# Substitutions in a minibinder against a Hydrogenophaga lipoprotein

The target is the lipoprotein SmpA/OmlA domain-containing protein from Hydrogenophaga.

Target sequence: MHPLFKRHFLALIASTLLLTACGGSDNEELHSKDLYGAYEVVTEGMSLTQLKTVIGTEPAGSRADGDDITIYTWVADEGSYLETTLHVNLQADYGVVGKTVLGPSGHKTASYL

Starting binder sequence: DLEKEAEKRARKWLKEMKEAGALKNGQAFIAVRIEGESFALFIKKEKGKWRVFPYNDSPYASEIVSIFEKYLNELFQ

Every structure and binding outcome here is a computed prediction, with no experimental measurement behind it.

## 1. Positions 16 and 30

The binder takes E to V at position 16, in its first helix, and I to Y at position 30, in its first strand. Both original residues only graze target Y81.

Predicted affinity decreases, so the starting sequence remains the working design. No reliable binding arrangement emerges, leaving no contacts to explain the drop.

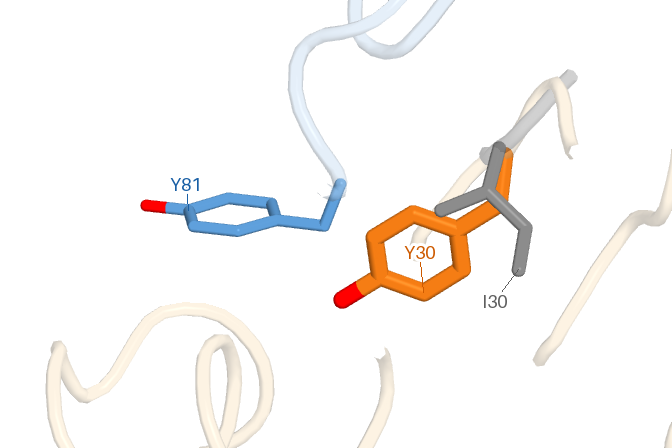
I to Y at position 30 is overlaid on the earlier pose near target Y81, with the old side chain gray, the new one orange and the target blue. These views use one predicted model apiece and draw its polar contacts as dashes; the discussion ignores those that don't recur across predictions.

## 2. Positions 17, 29 and 55

This design combines M to W at position 17, F to Y at position 29 and Y to L at position 55. The binder's helical M17 rests on target Y81, its strand residue F29 on the target's G103, P104 and G106 loop, and its loop residue Y55 on target H107.

It underperforms in silico and is dropped. Its placement is uncertain; the larger residues at 17 and 29 may crowd the interface, but neither is tested alone.

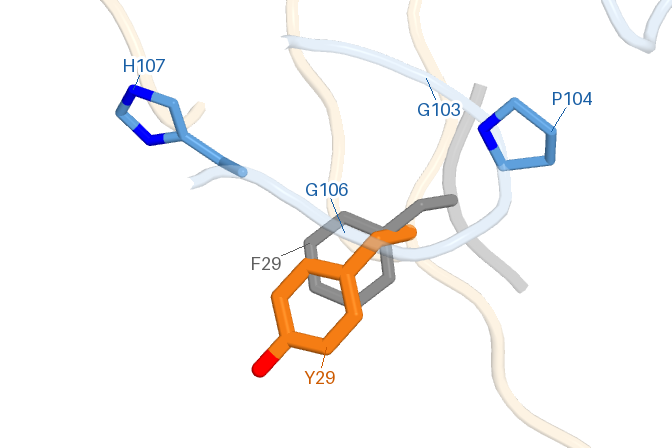
F to Y at position 29 is overlaid on the earlier pose beside target G103, P104, G106 and H107.

## 3. Positions 13, 29 and 30

The substitutions are W to R at position 13, F to R at position 29 and I to L at position 30. Binder W13, in the first helix, lies against target G79, S80, Y81 and E83. Binder F29 covers the target's P104 loop, and binder I30 skims target Y81.

Predicted affinity is about level, and the working design stays. The binder sits differently, however. Its R13 and R29 hydrogen-bond to the target backbone at T53 and E40 respectively. R29 also lies against target V41 and T43, near the like charge of K99, while binder L30 brushes target V41 and V54. A similar outcome can thus conceal a different interface.

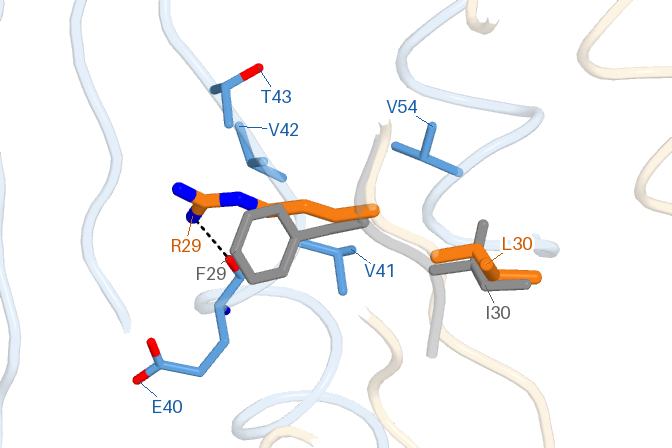
F to R at position 29 and I to L at position 30 appear near target E40, V41, T43 and V54, with the old binder overlaid on the new pose.

## 4. Positions 16 and 31

E to M at position 16 comes with A to W at position 31. Binder E16 lightly touches target Y81, and binder A31, in the first strand, sits against target L102.

The predicted effect is negative, and neither is kept. The complex is poorly defined, plausibly because tryptophan needs far more room than alanine's methyl group occupies.

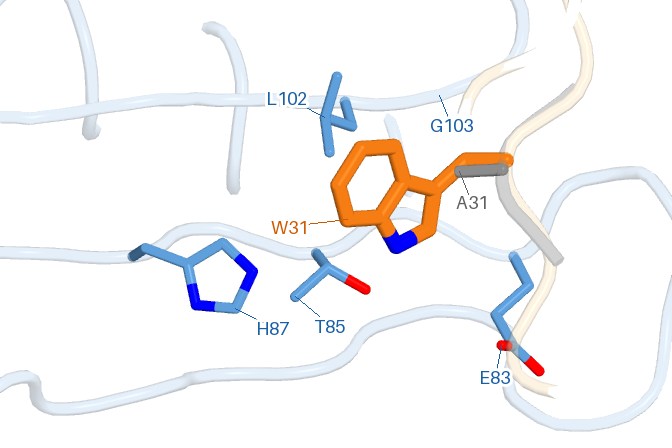
A to W at position 31 is overlaid on the earlier pose among target E83, T85, H87, L102 and G103.

## 5. Positions 16 and 33

Here E to F at position 16 accompanies R to Q at position 33. Binder E16 is at the fringe of target Y81, while R33, on the binder's first strand, forms salt bridges with target E78 and E83.

This is expected to be a weaker binder and is set aside. It finds no dependable pose. Neutral glutamine cannot form salt bridges, which may contribute, as may the added phenylalanine.

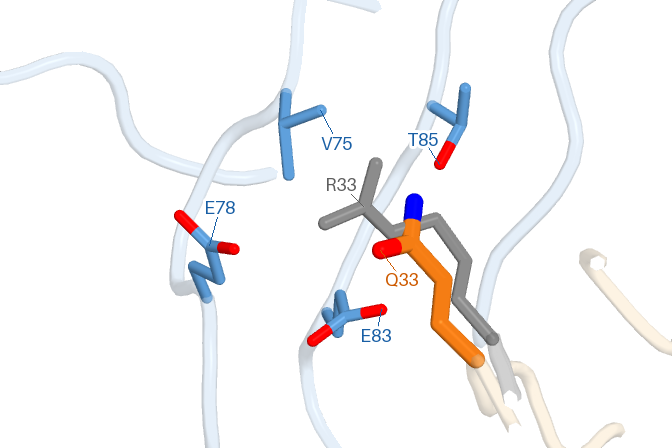
R to Q at position 33 is overlaid on the earlier pose near target V75, E78, E83 and T85.

## 6. Positions 17, 29 and 33

The design carries M to V at position 17, F to T at position 29 and R to V at position 33. On the target, the old residues meet Y81, the P104 loop, and the acidic E78 and E83, respectively.

Predicted affinity falls, and the working design stands. No convincing complex forms; the shorter, branched side chains may fail to reach their partners.

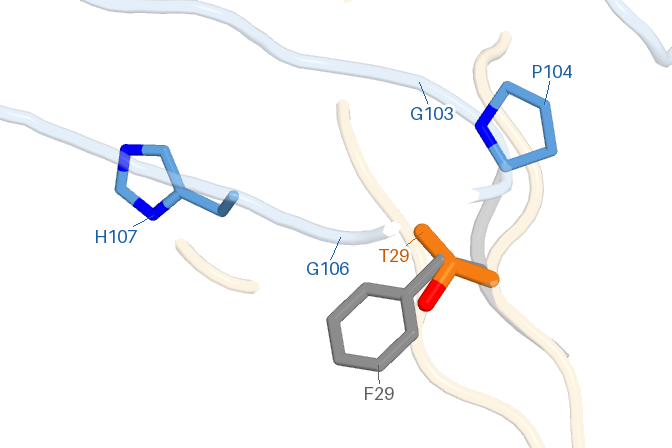
F to T at position 29 is overlaid on the earlier pose beside target G103, P104, G106 and H107.

## 7. Positions 30, 31 and 55

I to R at position 30 joins A to V at position 31 and Y to A at position 55. In that order, the original residues brush target Y81, press on target L102 and lean on target H107.

The combination underperforms in silico and is discarded. With its geometry unresolved, crowding at target L102 and lost contact with target H107 are only possible explanations.

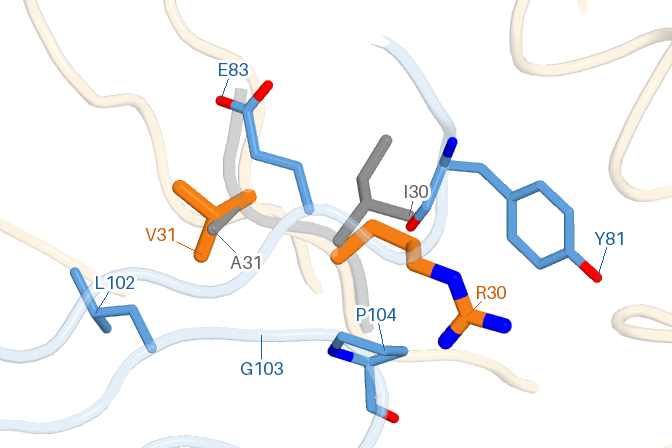
A to V at position 31 and I to R at position 30 are overlaid on the earlier pose near target Y81, L102 and P104.

## 8. Positions 13, 17 and 30

The substitutions are W to M at position 13, M to F at position 17 and I to Y at position 30. All three old residues touch target Y81, the isoleucine only faintly, and the tryptophan also covers target G79, S80 and E83.

Weaker binding is predicted, so none carries forward. The binder cannot be placed reliably, perhaps because flexible methionine is a poor replacement for tryptophan's broad ring.

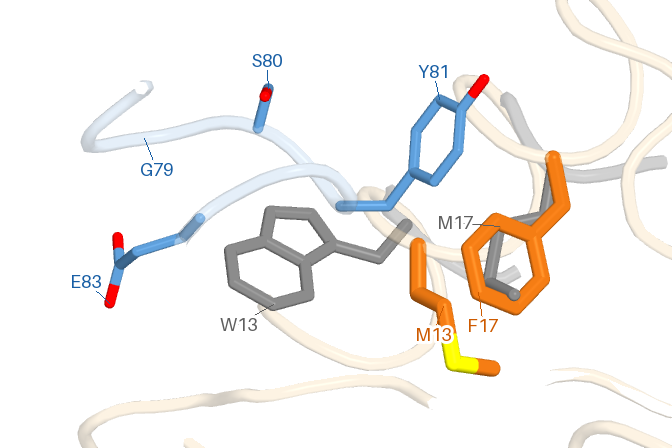
W to M at position 13 and M to F at position 17 are overlaid on the earlier pose by target G79, S80, Y81 and E83.

## 9. Positions 22 and 40

A to K at position 22 is paired with A to S at position 40. Binder A22, in a loop, rests on target Y81, and binder A40, in the second strand, just reaches target L102.

The predicted effect is neutral, and the pair is not adopted. Binder K22 still meets target Y81, probably through its hydrocarbon stem. Binder S40 grazes target L102 and H107, and binder A31 gains contact with target G103, without evident benefit.

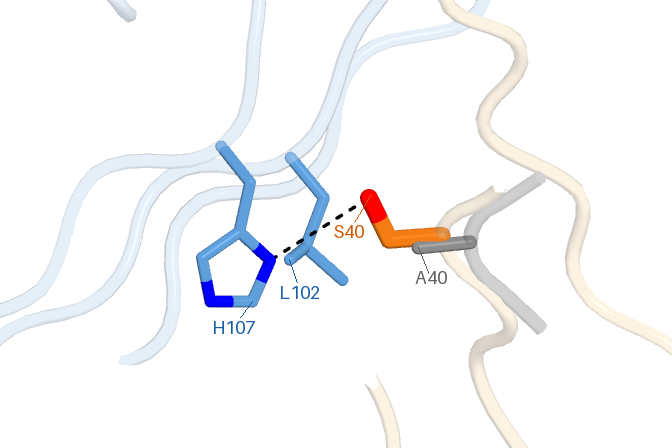
A to S at position 40 is shown with target L102 and H107.

## 10. Positions 29 and 55

This design makes F to R at position 29 and Y to E at position 55. Binder F29 lies on target G103, P104 and G106, and binder Y55 on target H107.

Predicted affinity increases greatly, and this becomes the working design. Binder R29 lies against target P104 and H107, while binder E55 both touches and hydrogen-bonds to that histidine. Binder A40 now meets it too. Binder R33 loses its salt bridge to target E78 and settles against target V75 and T85.

The gain plausibly comes from surrounding target H107, whose ring can donate a hydrogen bond to a carboxylate. Neither substitution earns the credit alone; arginine at 29 also appears in design 3, with other partners and no gain.

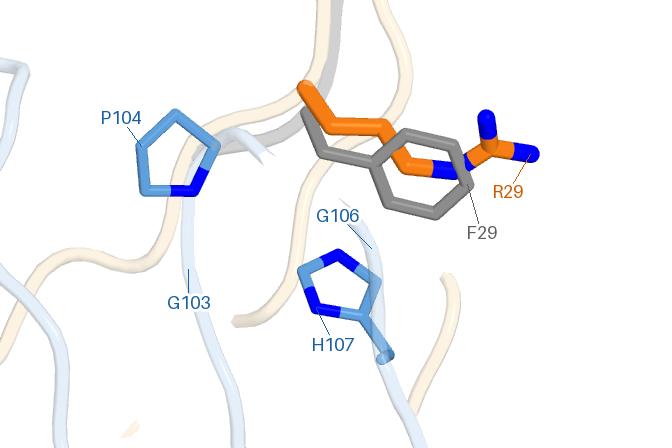
F to R at position 29 is shown with target G103, P104, G106 and H107.

## 11. Positions 20, 38 and 60

A to D at position 20 comes with S to T at position 38 and Y to H at position 60. The binder's helical A20 rests on target Y81, its second-strand S38 skims target H87 and L102, and its loop residue Y60 has no lasting contact.

The result outperforms the working design in silico and replaces it. Binder D20 stays against target Y81 and adds a hydrogen bond to it, while binder T38 sits against target L102. Binder R33 leaves target T85 and gains packing and a backbone hydrogen bond with target E83.

Aspartate suits a tyrosine hydroxyl, and threonine's extra methyl suits leucine, so either may help. Binder H60 carries forward without a persistent contact.

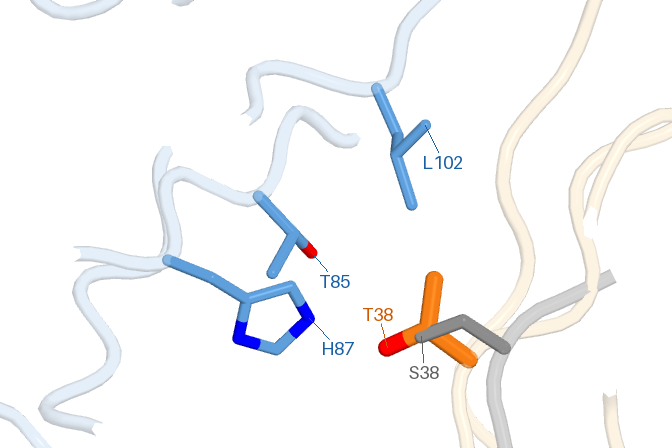
S to T at position 38 is shown with target T85, H87 and L102.

## 12. Positions 11, 13 and 29

The substitutions are R to E at position 11, W to I at position 13 and R to P at position 29. The binder's helical R11 has no stable partner on the target. Its W13 covers target G79, S80, Y81 and E83 and hydrogen-bonds to the G79 backbone, and its R29 meets target P104 and H107.

The predicted effect is strongly negative, and all are rejected. Binder I13 reaches only target Y81, and binder T38 loses target L102, losses that may explain the drop. New contacts do not compensate: binder P29 touches target G106 as well as P104 and H107, binder R9 forms a salt bridge with target E83, and binder I30 and L41 make backbone hydrogen bonds with target H107.

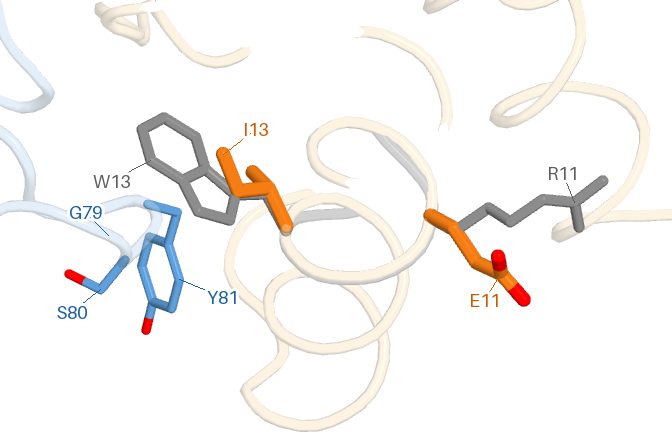
W to I at position 13 and R to E at position 11 appear with target G79, S80 and Y81, the old binder overlaid on the new pose.

## 13. Positions 13 and 41

W to Q at position 13 accompanies L to H at position 41. Binder W13 spans the target's Y81 loop, and L41, in the binder's second strand, grazes target H107.

Predicted affinity decreases sharply, leaving the working design in place. Binder Q13 touches target S80 and Y81 and hydrogen-bonds to the S80 backbone, while binder H41 makes no lasting contact. Binder R29 and A40 lose target H107, and binder R33 stops packing against target E83. Both ends of the interface seem to loosen, despite a salt bridge from binder R9 to target E83 and a hydrogen bond from binder T38 to target H87.

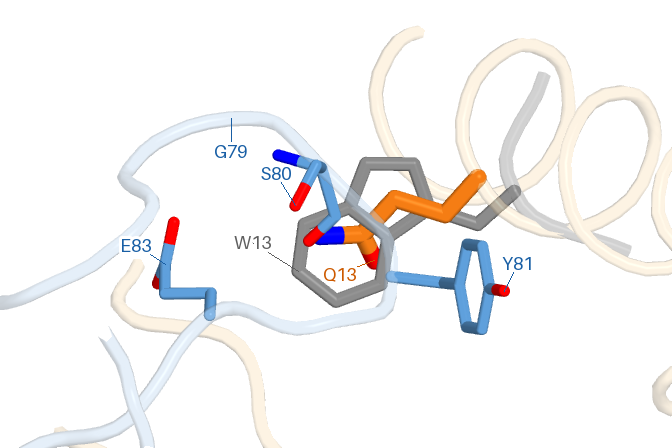
W to Q at position 13 is shown with target G79, S80, Y81 and E83.

## 14. Positions 13, 20 and 33

This design combines W to F at position 13, D to I at position 20 and R to V at position 33. Binder W13 covers the target's Y81 loop, binder D20 hydrogen-bonds to that tyrosine, and binder R33 meets target V75 and E83.

It is expected to be a much weaker binder and is dropped. No trustworthy pose results. None of the new side chains can hydrogen-bond, which may weaken the hold on this loop.

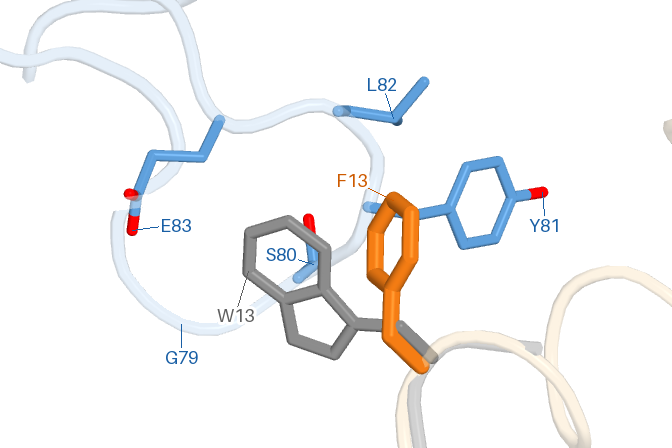
W to F at position 13 is overlaid on the earlier pose beside target G79 through E83.

## 15. Positions 13, 25 and 57

W to I at position 13 now comes with N to P at position 25 and D to P at position 57. Binder W13 lies across the target's Y81 loop, whereas the binder's loop residues N25 and D57 have no regular target contact.

The design underperforms in silico and is not kept. As in design 12, binder I13 retains only target Y81, and binder R9 pairs with target E83. The repeated pattern suggests that tryptophan's wider coverage matters, although the prolines could also strain the binder.

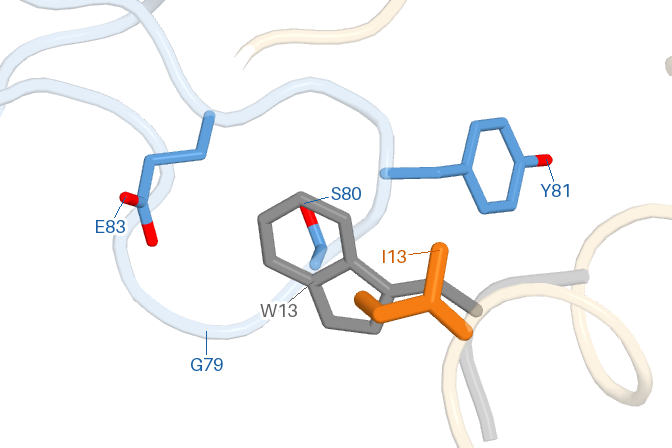
W to I at position 13 is shown with target G79, S80, Y81 and E83.

## 16. Positions 22 and 37

A to L at position 22 joins E to Y at position 37. Binder A22 touches target Y81, while E37, in the binder's second strand, has no consistent contact.

Predicted affinity is essentially unchanged, and the working design stays. Binder L22 keeps target Y81, binder Y37 finds no steady partner, and binder R33 regains target T85. Together with design 9, this suggests that position 22 tolerates larger residues.

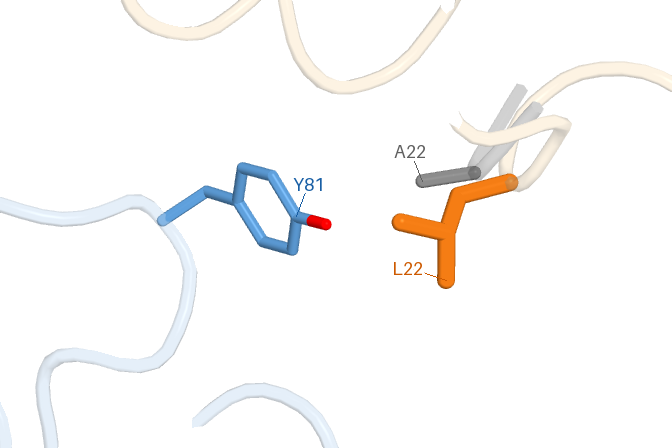
A to L at position 22 is shown with target Y81.

## 17. Positions 12 and 41

The substitutions are K to D at position 12 and L to Y at position 41. The binder's helical K12 hydrogen-bonds to the backbone of target G79, and its L41 brushes target H107.

Predicted affinity drops steeply, and neither is retained. The bound arrangement is uncertain. Aspartate cannot replace lysine as a hydrogen-bond donor and may be repelled by target E78, though the bulkier tyrosine could also be responsible.

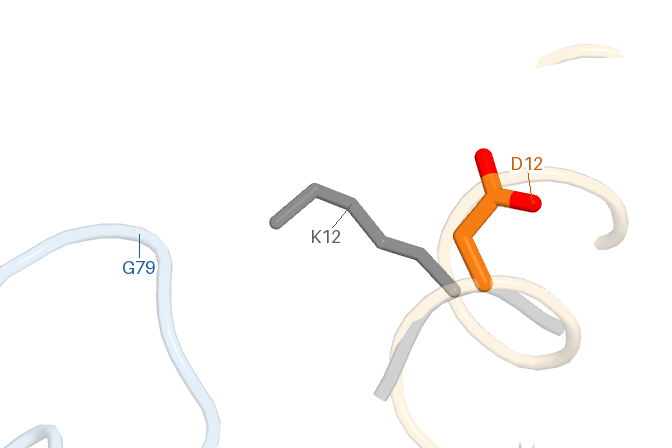
K to D at position 12 is overlaid on the earlier pose near target G79.

## What this target wants from a binder

Design 11, which includes the substitutions of design 10, is the best overall. It is predicted to bind far more strongly than the start, and its interface is modelled with confidence.

Final binder sequence: DLEKEAEKRARKWLKEMKEDGALKNGQARIAVRIEGETFALFIKKEKGKWRVFPENDSPHASEIVSIFEKYLNELFQ

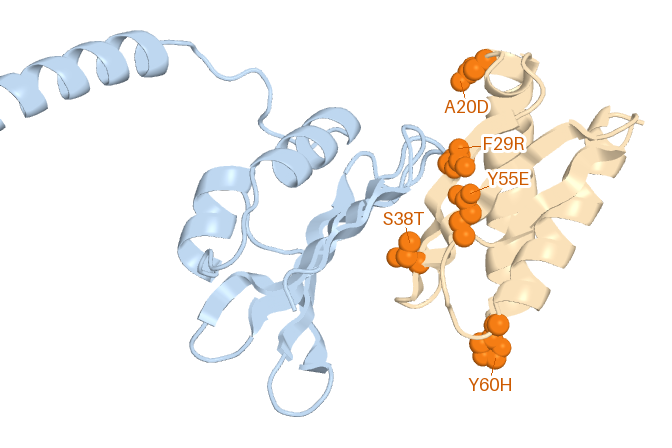
The whole final complex shows the target in pale blue and the binder in pale orange, with side chains that differ from the start as orange spheres.

At the target's Y81 loop, the predictions favor a broad aromatic residue with polar neighbors: binder W13 across the loop, K12 as a donor to the target G79 backbone, and D20 as a hydrogen-bond partner for target Y81. Binder E16, M17 and A22 also pack around that tyrosine, with position 22 accepting lysine or leucine.

Around target H107, they favor binder R29 for its long packing surface, together with an acceptor, E55, and a small A40. Target L102 is met by the binder's compact A31 and T38, while binder R33 reaches target V75 and E83.

The predictions disfavor designs with bulk at binder position 31, shorter neutral residues at 33, aspartate at 12, or replacements for M17 or L41, though each was tested only alongside other substitutions. The most repeated warning concerns binder W13: every design lacking it either underperforms in silico or shifts to a different pose.